# Mutating a nanobody against an immunity 8 family protein

The target was an immunity 8 family protein from Betaproteobacteria.

Target sequence: MRAQLKEMYSLQIPEMLKDFRPEASRNFGISIRLMIGPEGADQSESFDILVCTPTWIQDRLREEGCIWGRHMLITQEYDYKLILQSLSAYISSCTGKDWDEVANKVARIAAWEFEDYRPLN

Starting nanobody (VHH), numbered sequentially along the chain: EVQLQASGGGLVQAGGSLRLSCAASGRVSSIHTMAWFRQAPGKEREFVTAISLEVGFTSYTDSVKGRFTISRDNAKNTVYLEMNSLKPEDTAVYYCATAGPGRSLRSLNPDNADYWGQGTQVTVSS

All structures and binding effects below are computed predictions, not measurements.

## 1. P101A/R106K

In the nanobody's CDR3, P101 rested against target Y9, and R106 hydrogen-bonded to the backbone of target S44. P101A/R106K was a comparable predicted binder, so the starting nanobody remained the parent sequence. A101 still met target Y9, while K106 only grazed target D42, suggesting that the bond to S44 was dispensable.

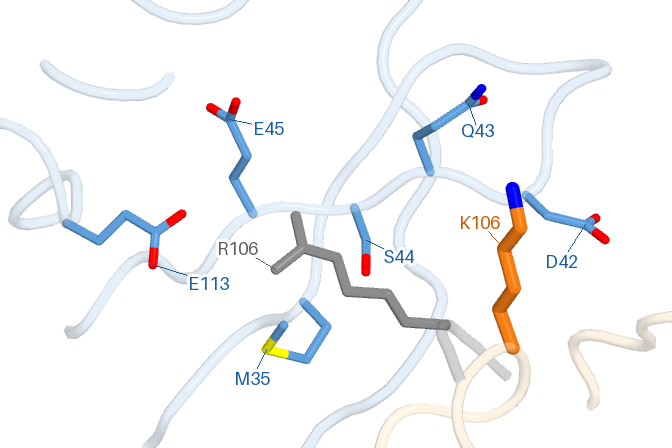
R106K near target D42, Q43 and S44, with the old side chain gray, the new one orange and target residues blue. The close-ups each come from a single predicted structure, whose polar contacts are dashed; a bond that most other predictions lack is treated as absent in the text.

## 2. E54W

E54W replaced a CDR2 glutamate that lay against target M8, M16, L17 and Y80, hydrogen-bonding to Y80 and the backbone of L17 and K18. The design was a far poorer predicted binder and was dropped. It had no reliable placement on the target. A carboxylate can accept several hydrogen bonds in a small space, an arrangement that a bulky indole probably could not reproduce.

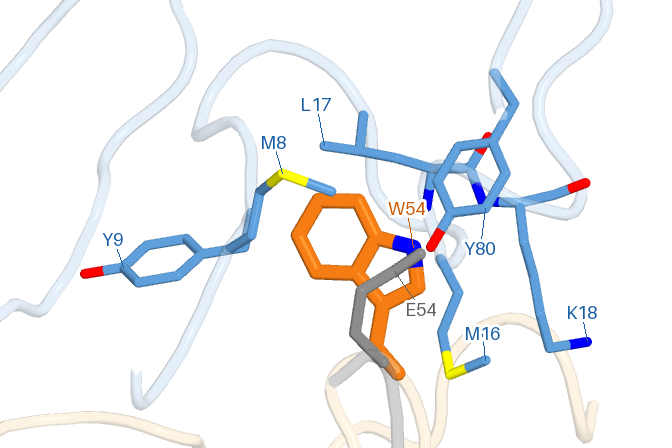
E54W laid onto the parent's pose, among target M8, M16, L17, K18 and Y80.

## 3. H32R/L53V

Binder H32 in CDR1 and L53 in CDR2 both leaned on target M16. Mutating them together as H32R/L53V gave a much poorer predicted binder, and the parent sequence stood. No convincing complex emerged. Adding a charge and shortening a hydrophobic side chain may have spoiled the fit around the methionine, though the two effects could not be separated.

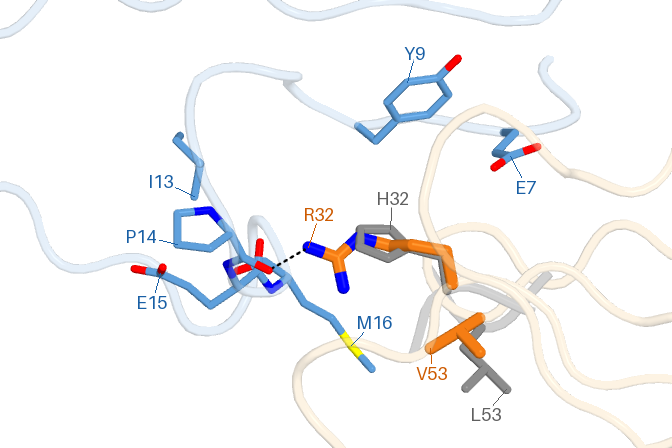
H32R/L53V beside target E7, Y9, I13, P14, E15 and M16.

## 4. S52N/L105I

S52N/L105I changed a CDR2 serine that hydrogen-bonded to the backbone of target K6 and a CDR3 leucine that brushed target E7. This was a better predicted binder and became the parent sequence. N52 lay against target E7 in place of the old hydrogen bond, while I105 made no consistent contact. These contacts did not explain the gain or show which mutation supplied it.

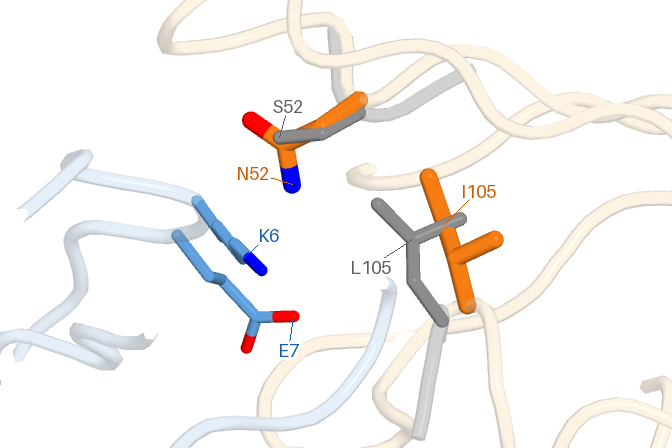
S52N/L105I with target K6 and E7.

## 5. G102R/R106Q

Within CDR3, G102 lightly touched target E7 and Y9, and R106 lay along target D42 and Q43. G102R/R106Q made a poorer predicted binder and was not kept. R102 reached target Y9 and L11, but Q106 only skimmed target D42, Q43 and S44. Losing glycine's backbone freedom may have strained the loop, although the looser contact at 106 could also have contributed.

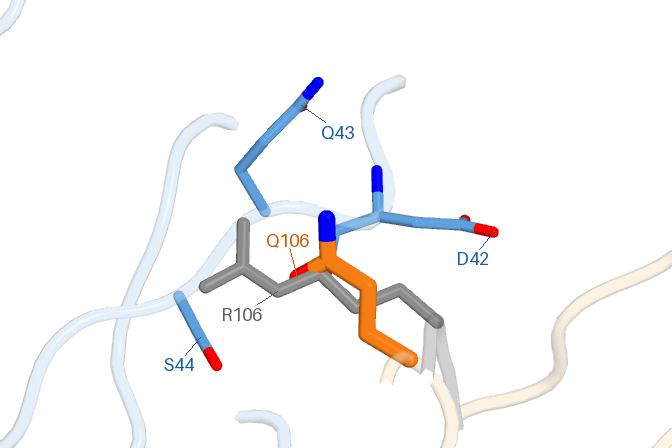
R106Q beside target D42, Q43 and S44.

## 6. E54D/P101V

E54D/P101V shortened the CDR2 glutamate bonded to target L17, K18 and Y80, and replaced the CDR3 proline on target Y9. The result, a far poorer predicted binder, was discarded. Its position on the target was uncertain. Aspartate keeps the charge but is one carbon shorter, so it may have fallen short of the hydrogen-bond donors. Harm from the branched valine could not be excluded.

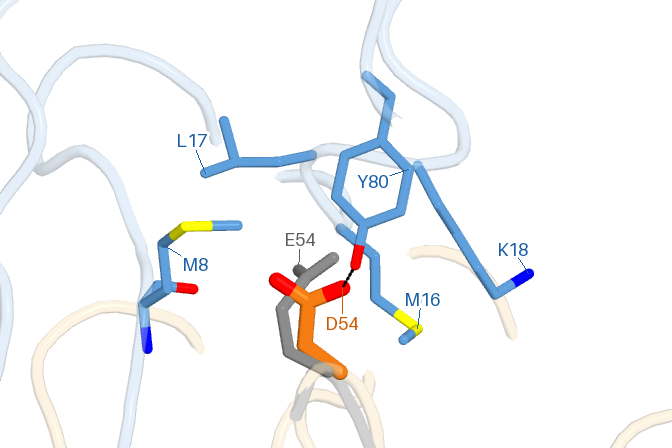
E54D among target M8, M16, L17, K18 and Y80.

## 7. E54M/R103H

E54M/R103H exchanged the same hydrogen-bonding glutamate along with a CDR3 arginine in marginal contact with target E7. Against the parent sequence, which was retained, this was a much poorer predicted binder. No dependable binding geometry was found. Methionine has roughly glutamate's reach and could suit the nonpolar neighbors, so the missing carboxylate was the likeliest cause, though H103 was not tested alone.

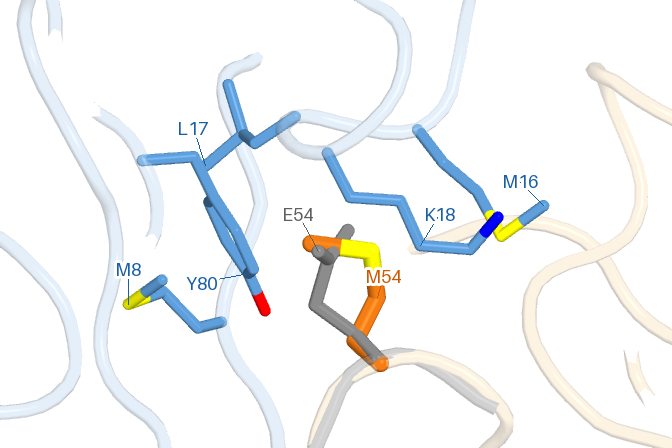
E54M with target M8, M16, L17, K18 and Y80.

## 8. S29K/S30T

In CDR1, S29 touched target D19 and shared a backbone-to-backbone hydrogen bond with target M16, while S30 scarcely reached target P14. With S29K/S30T, the nanobody was neither a better nor a poorer predicted binder, and both serines stayed. K29 preserved both interactions, plausibly because a main-chain bond depends little on the side chain. T30 settled against target P14, without a net benefit for the pair.

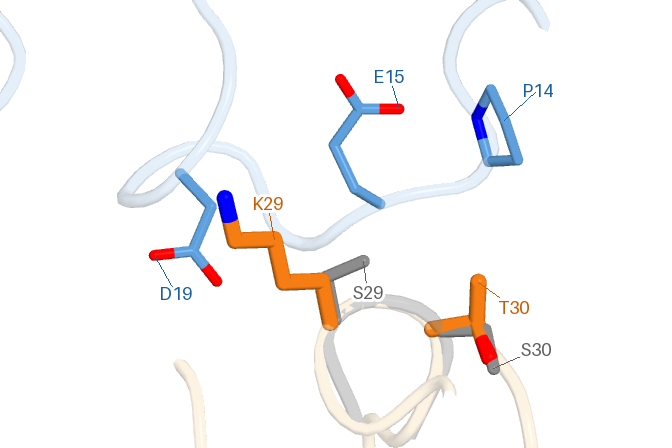
S29K/S30T near target P14, E15 and D19.

## 9. N52R/R106Q

N52R/R106Q altered the CDR2 asparagine against target E7 and the CDR3 arginine against target D42 and Q43. It proved a similar predicted binder and was not adopted. R52 formed a salt bridge with target E7, Q106 hydrogen-bonded to target D42, and binder I105 also met D42. The new polar bonds may only have repaid the cost of displacing water. Tolerance of Q106 here pointed tentatively to G102R as the problem in design 5.

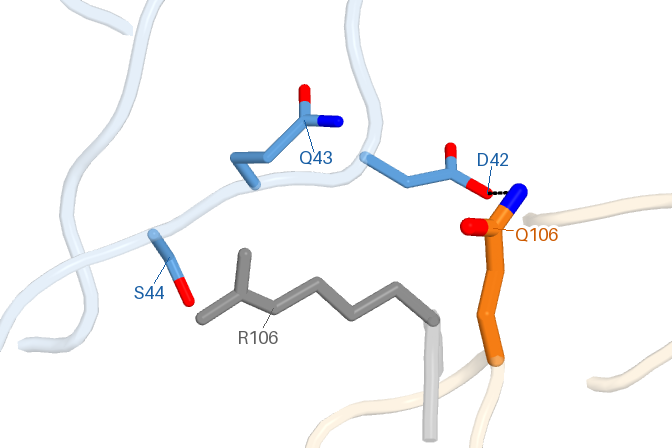
R106Q with target D42, Q43 and S44.

## 10. S59N/P101Y

S59 in CDR2 hydrogen-bonded to target D42, and P101 in CDR3 sat on target Y9. S59N/P101Y produced a far poorer predicted binder, leaving the parent sequence unchanged. The nanobody could not be placed with confidence. A rigid aromatic ring may have crowded target Y9, or the asparagine may have disturbed the contact with target D42.

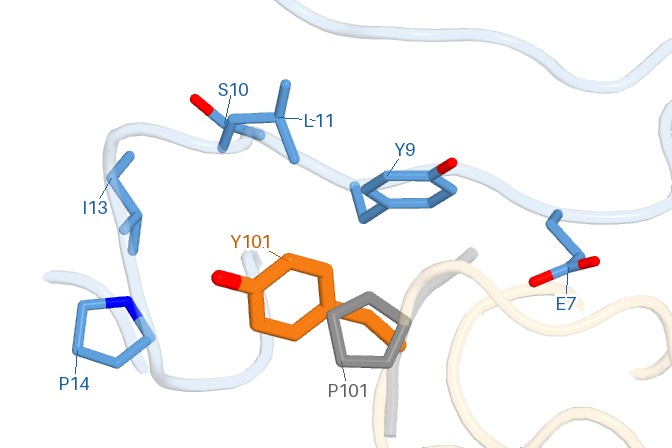
P101Y beside target E7, Y9, S10, L11, I13 and P14.

## 11. S30I

The single mutation S30I replaced the CDR1 serine that just brushed target P14. A better predicted binder resulted, and I30 joined N52 and I105 in the parent sequence. The isoleucine rested on target P14, while binder R27 gained a salt bridge to target E15 and binder S29 also contacted E15. A larger nonpolar side chain probably covered the proline ring better than serine or threonine, helping to seat the loop.

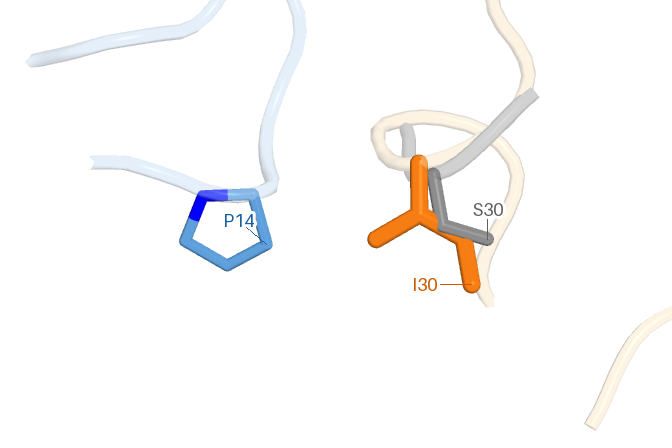
S30I next to target P14.

## 12. V55L/P101K

V55L/P101K enlarged the CDR2 valine against target L5 and K6 and replaced the CDR3 proline on target Y9. The design was set aside as a poorer predicted binder.

L55 extended to target E7 and M8. K101 touched target Y9, I13 and P14 and hydrogen-bonded to the backbone of target S10, L11 and I13. Binder S104 and I105 gained bonds to target E7, but G102 lost its own, and binder E54 lost contact with target M8. Partly burying the lysine's charge may have cost more than the added contacts returned.

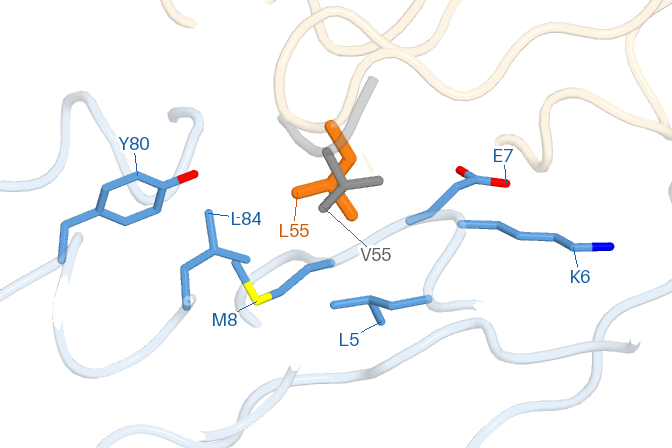
V55L among target L5, K6, E7, M8, Y80 and L84.

## 13. F57T/R106F

F57 in CDR2 lay across target Q4, K6 and D42, and R106 in CDR3 also touched D42. F57T/R106F yielded a better predicted binder, and both mutations were carried forward.

T57 contacted target K6 and hydrogen-bonded to its backbone, while F106 covered target K6, D42 and Q43. Binder framework residue K65 gained a salt bridge to target D42 as binder S59 lost its bond there. At target E7, I105 took over the packing from N52 and the backbone hydrogen bond from G102. The mutations may have cooperated, with the small threonine leaving room for a ring arriving from CDR3.

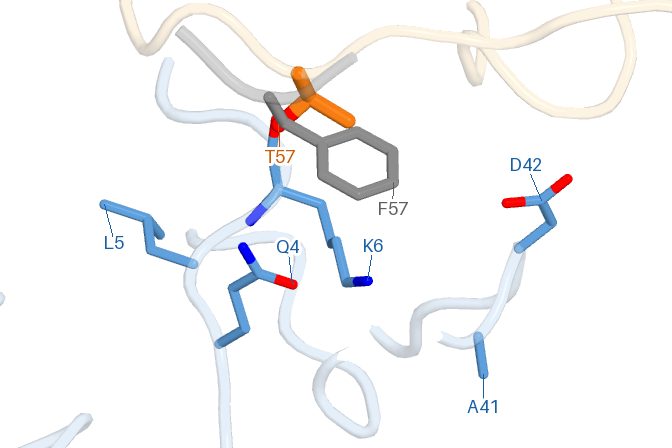
F57T near target Q4, L5, K6, A41 and D42.

## 14. P101A

P101A alone removed the CDR3 proline ring that rested on target Y9. As a predicted binder it was about level with the parent sequence, which kept its proline. A101 maintained the contact, suggesting that a small nonpolar side chain was enough and that proline's rigidity was not essential.

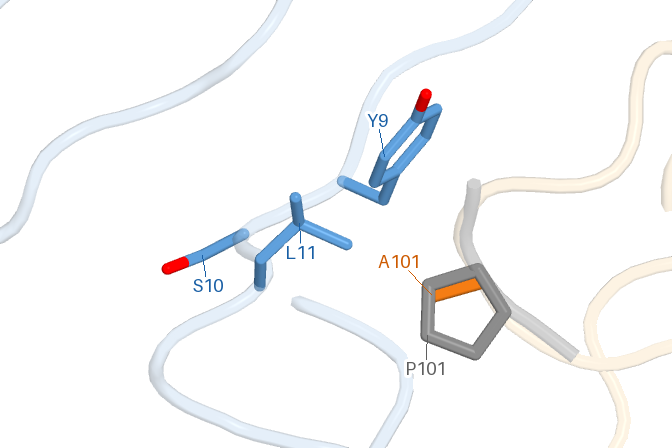
P101A beside target Y9, S10 and L11.

## 15. V55L/R103V

V55 in CDR2 contacted target L5 and K6, whereas R103 in CDR3 hardly met target E7. V55L/R103V was an essentially equivalent predicted binder and was not retained. L55 touched target L5, E7 and L84, and V103 remained peripheral. Among other shifts, binder S104 gained a hydrogen bond to target E7 and binder S29 left target D19. Leucine apparently traded one adequate fit for another, making P101K the likelier liability in design 12.

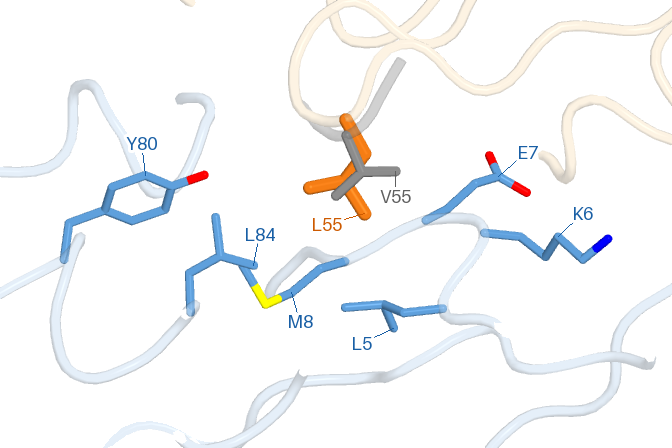
V55L with target L5, K6, E7, M8, Y80 and L84.

## 16. F106E

F106E put a carboxylate in place of the CDR3 ring covering target K6, D42 and Q43. This mutation alone made a far poorer predicted binder, so F106 stayed. E106 still touched target D42 and Q43 and bonded to the Q43 backbone, but no longer met target K6. Binder K65 lost its salt bridge and I105 its hold on target E7, although T57 and G102 gained hydrogen bonds. Repulsion from target D42, together with the lost aromatic surface, was the probable cause.

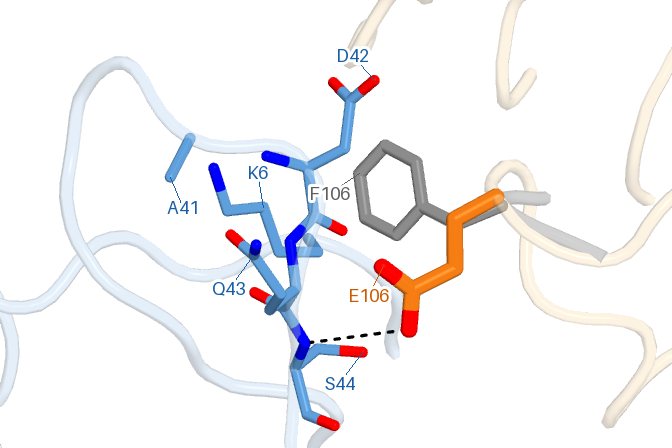
F106E among target K6, A41, D42, Q43 and S44.

## 17. P101A/R103V

P101A/R103V changed the CDR3 proline on target Y9 and the arginine that grazed target E7. It gave a predicted binder on a par with the parent sequence, and neither mutation was kept. Both new residues preserved those contacts, and binder F106 additionally reached target S44. The charge at 103 seemed to contribute little, despite the nearby acid.

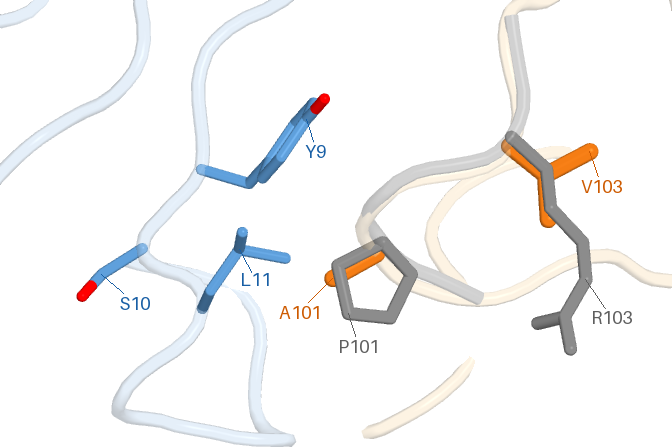
P101A/R103V near target Y9, S10 and L11.

## 18. V55L/P101A

V55L/P101A replaced the CDR2 valine beside target L5 and K6 and the CDR3 proline beside target Y9. The parent sequence stood, since this was a comparable predicted binder. L55 met target L5, E7 and L84, and A101 stayed on target Y9. Binder S104 bonded to target E7, and F106 touched target S44. Both mutated sites appeared to accept modest nonpolar substitutions without benefiting from them.

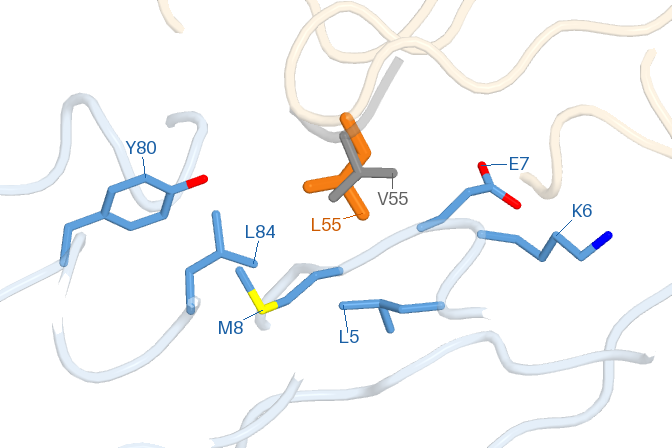
V55L beside target L5, K6, E7, M8, Y80 and L84.

## The final nanobody and what the predictions favor

Design 13 was the best overall. Carrying S30I/S52N/F57T/L105I/R106F, it was a far better predicted binder than the starting nanobody, with a confidently modeled interface.

Final sequence: EVQLQASGGGLVQAGGSLRLSCAASGRVSIIHTMAWFRQAPGKEREFVTAINLEVGTTSYTDSVKGRFTISRDNAKNTVYLEMNSLKPEDTAVYYCATAGPGRSIFSLNPDNADYWGQGTQVTVSS

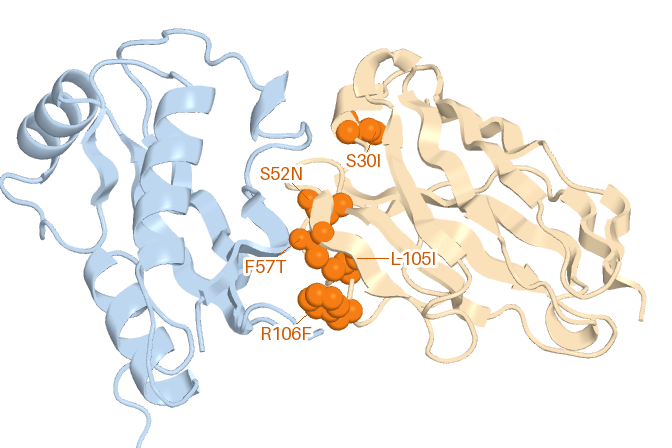
The final complex, with the target pale blue, the nanobody pale orange and side chains that differ from the start as orange spheres.

In CDR2, the predictions favor glutamate at 54, whose length and carboxylate appear suited to target Y80 and the backbone of target L17 and K18. Every design that replaced it was a far poorer predicted binder, although only tryptophan was tested alone. Nearby, they favor keeping binder H32 and L53 around target M16, with valine or leucine at 55 against target L5.

In CDR1, the clearest preference is a hydrophobic isoleucine at 30 on target P14, accompanied by the R27 salt bridge to target E15 and the backbone bond from position 29 to target M16. Around target K6 and D42, the favored combination is a small hydrogen-bonding threonine at 57 and an aromatic ring at 106, supported by framework K65. Binder N52 and I105, near target E7, likewise helped as a pair.

The predictions argue against an acid at binder position 106, beside target D42. More tentatively, since these mutations came in pairs, they favor proline or alanine over larger residues at 101, and glycine over arginine at 102. Extra contacts alone were an unreliable guide, as several designs gained hydrogen bonds or a salt bridge without becoming better predicted binders.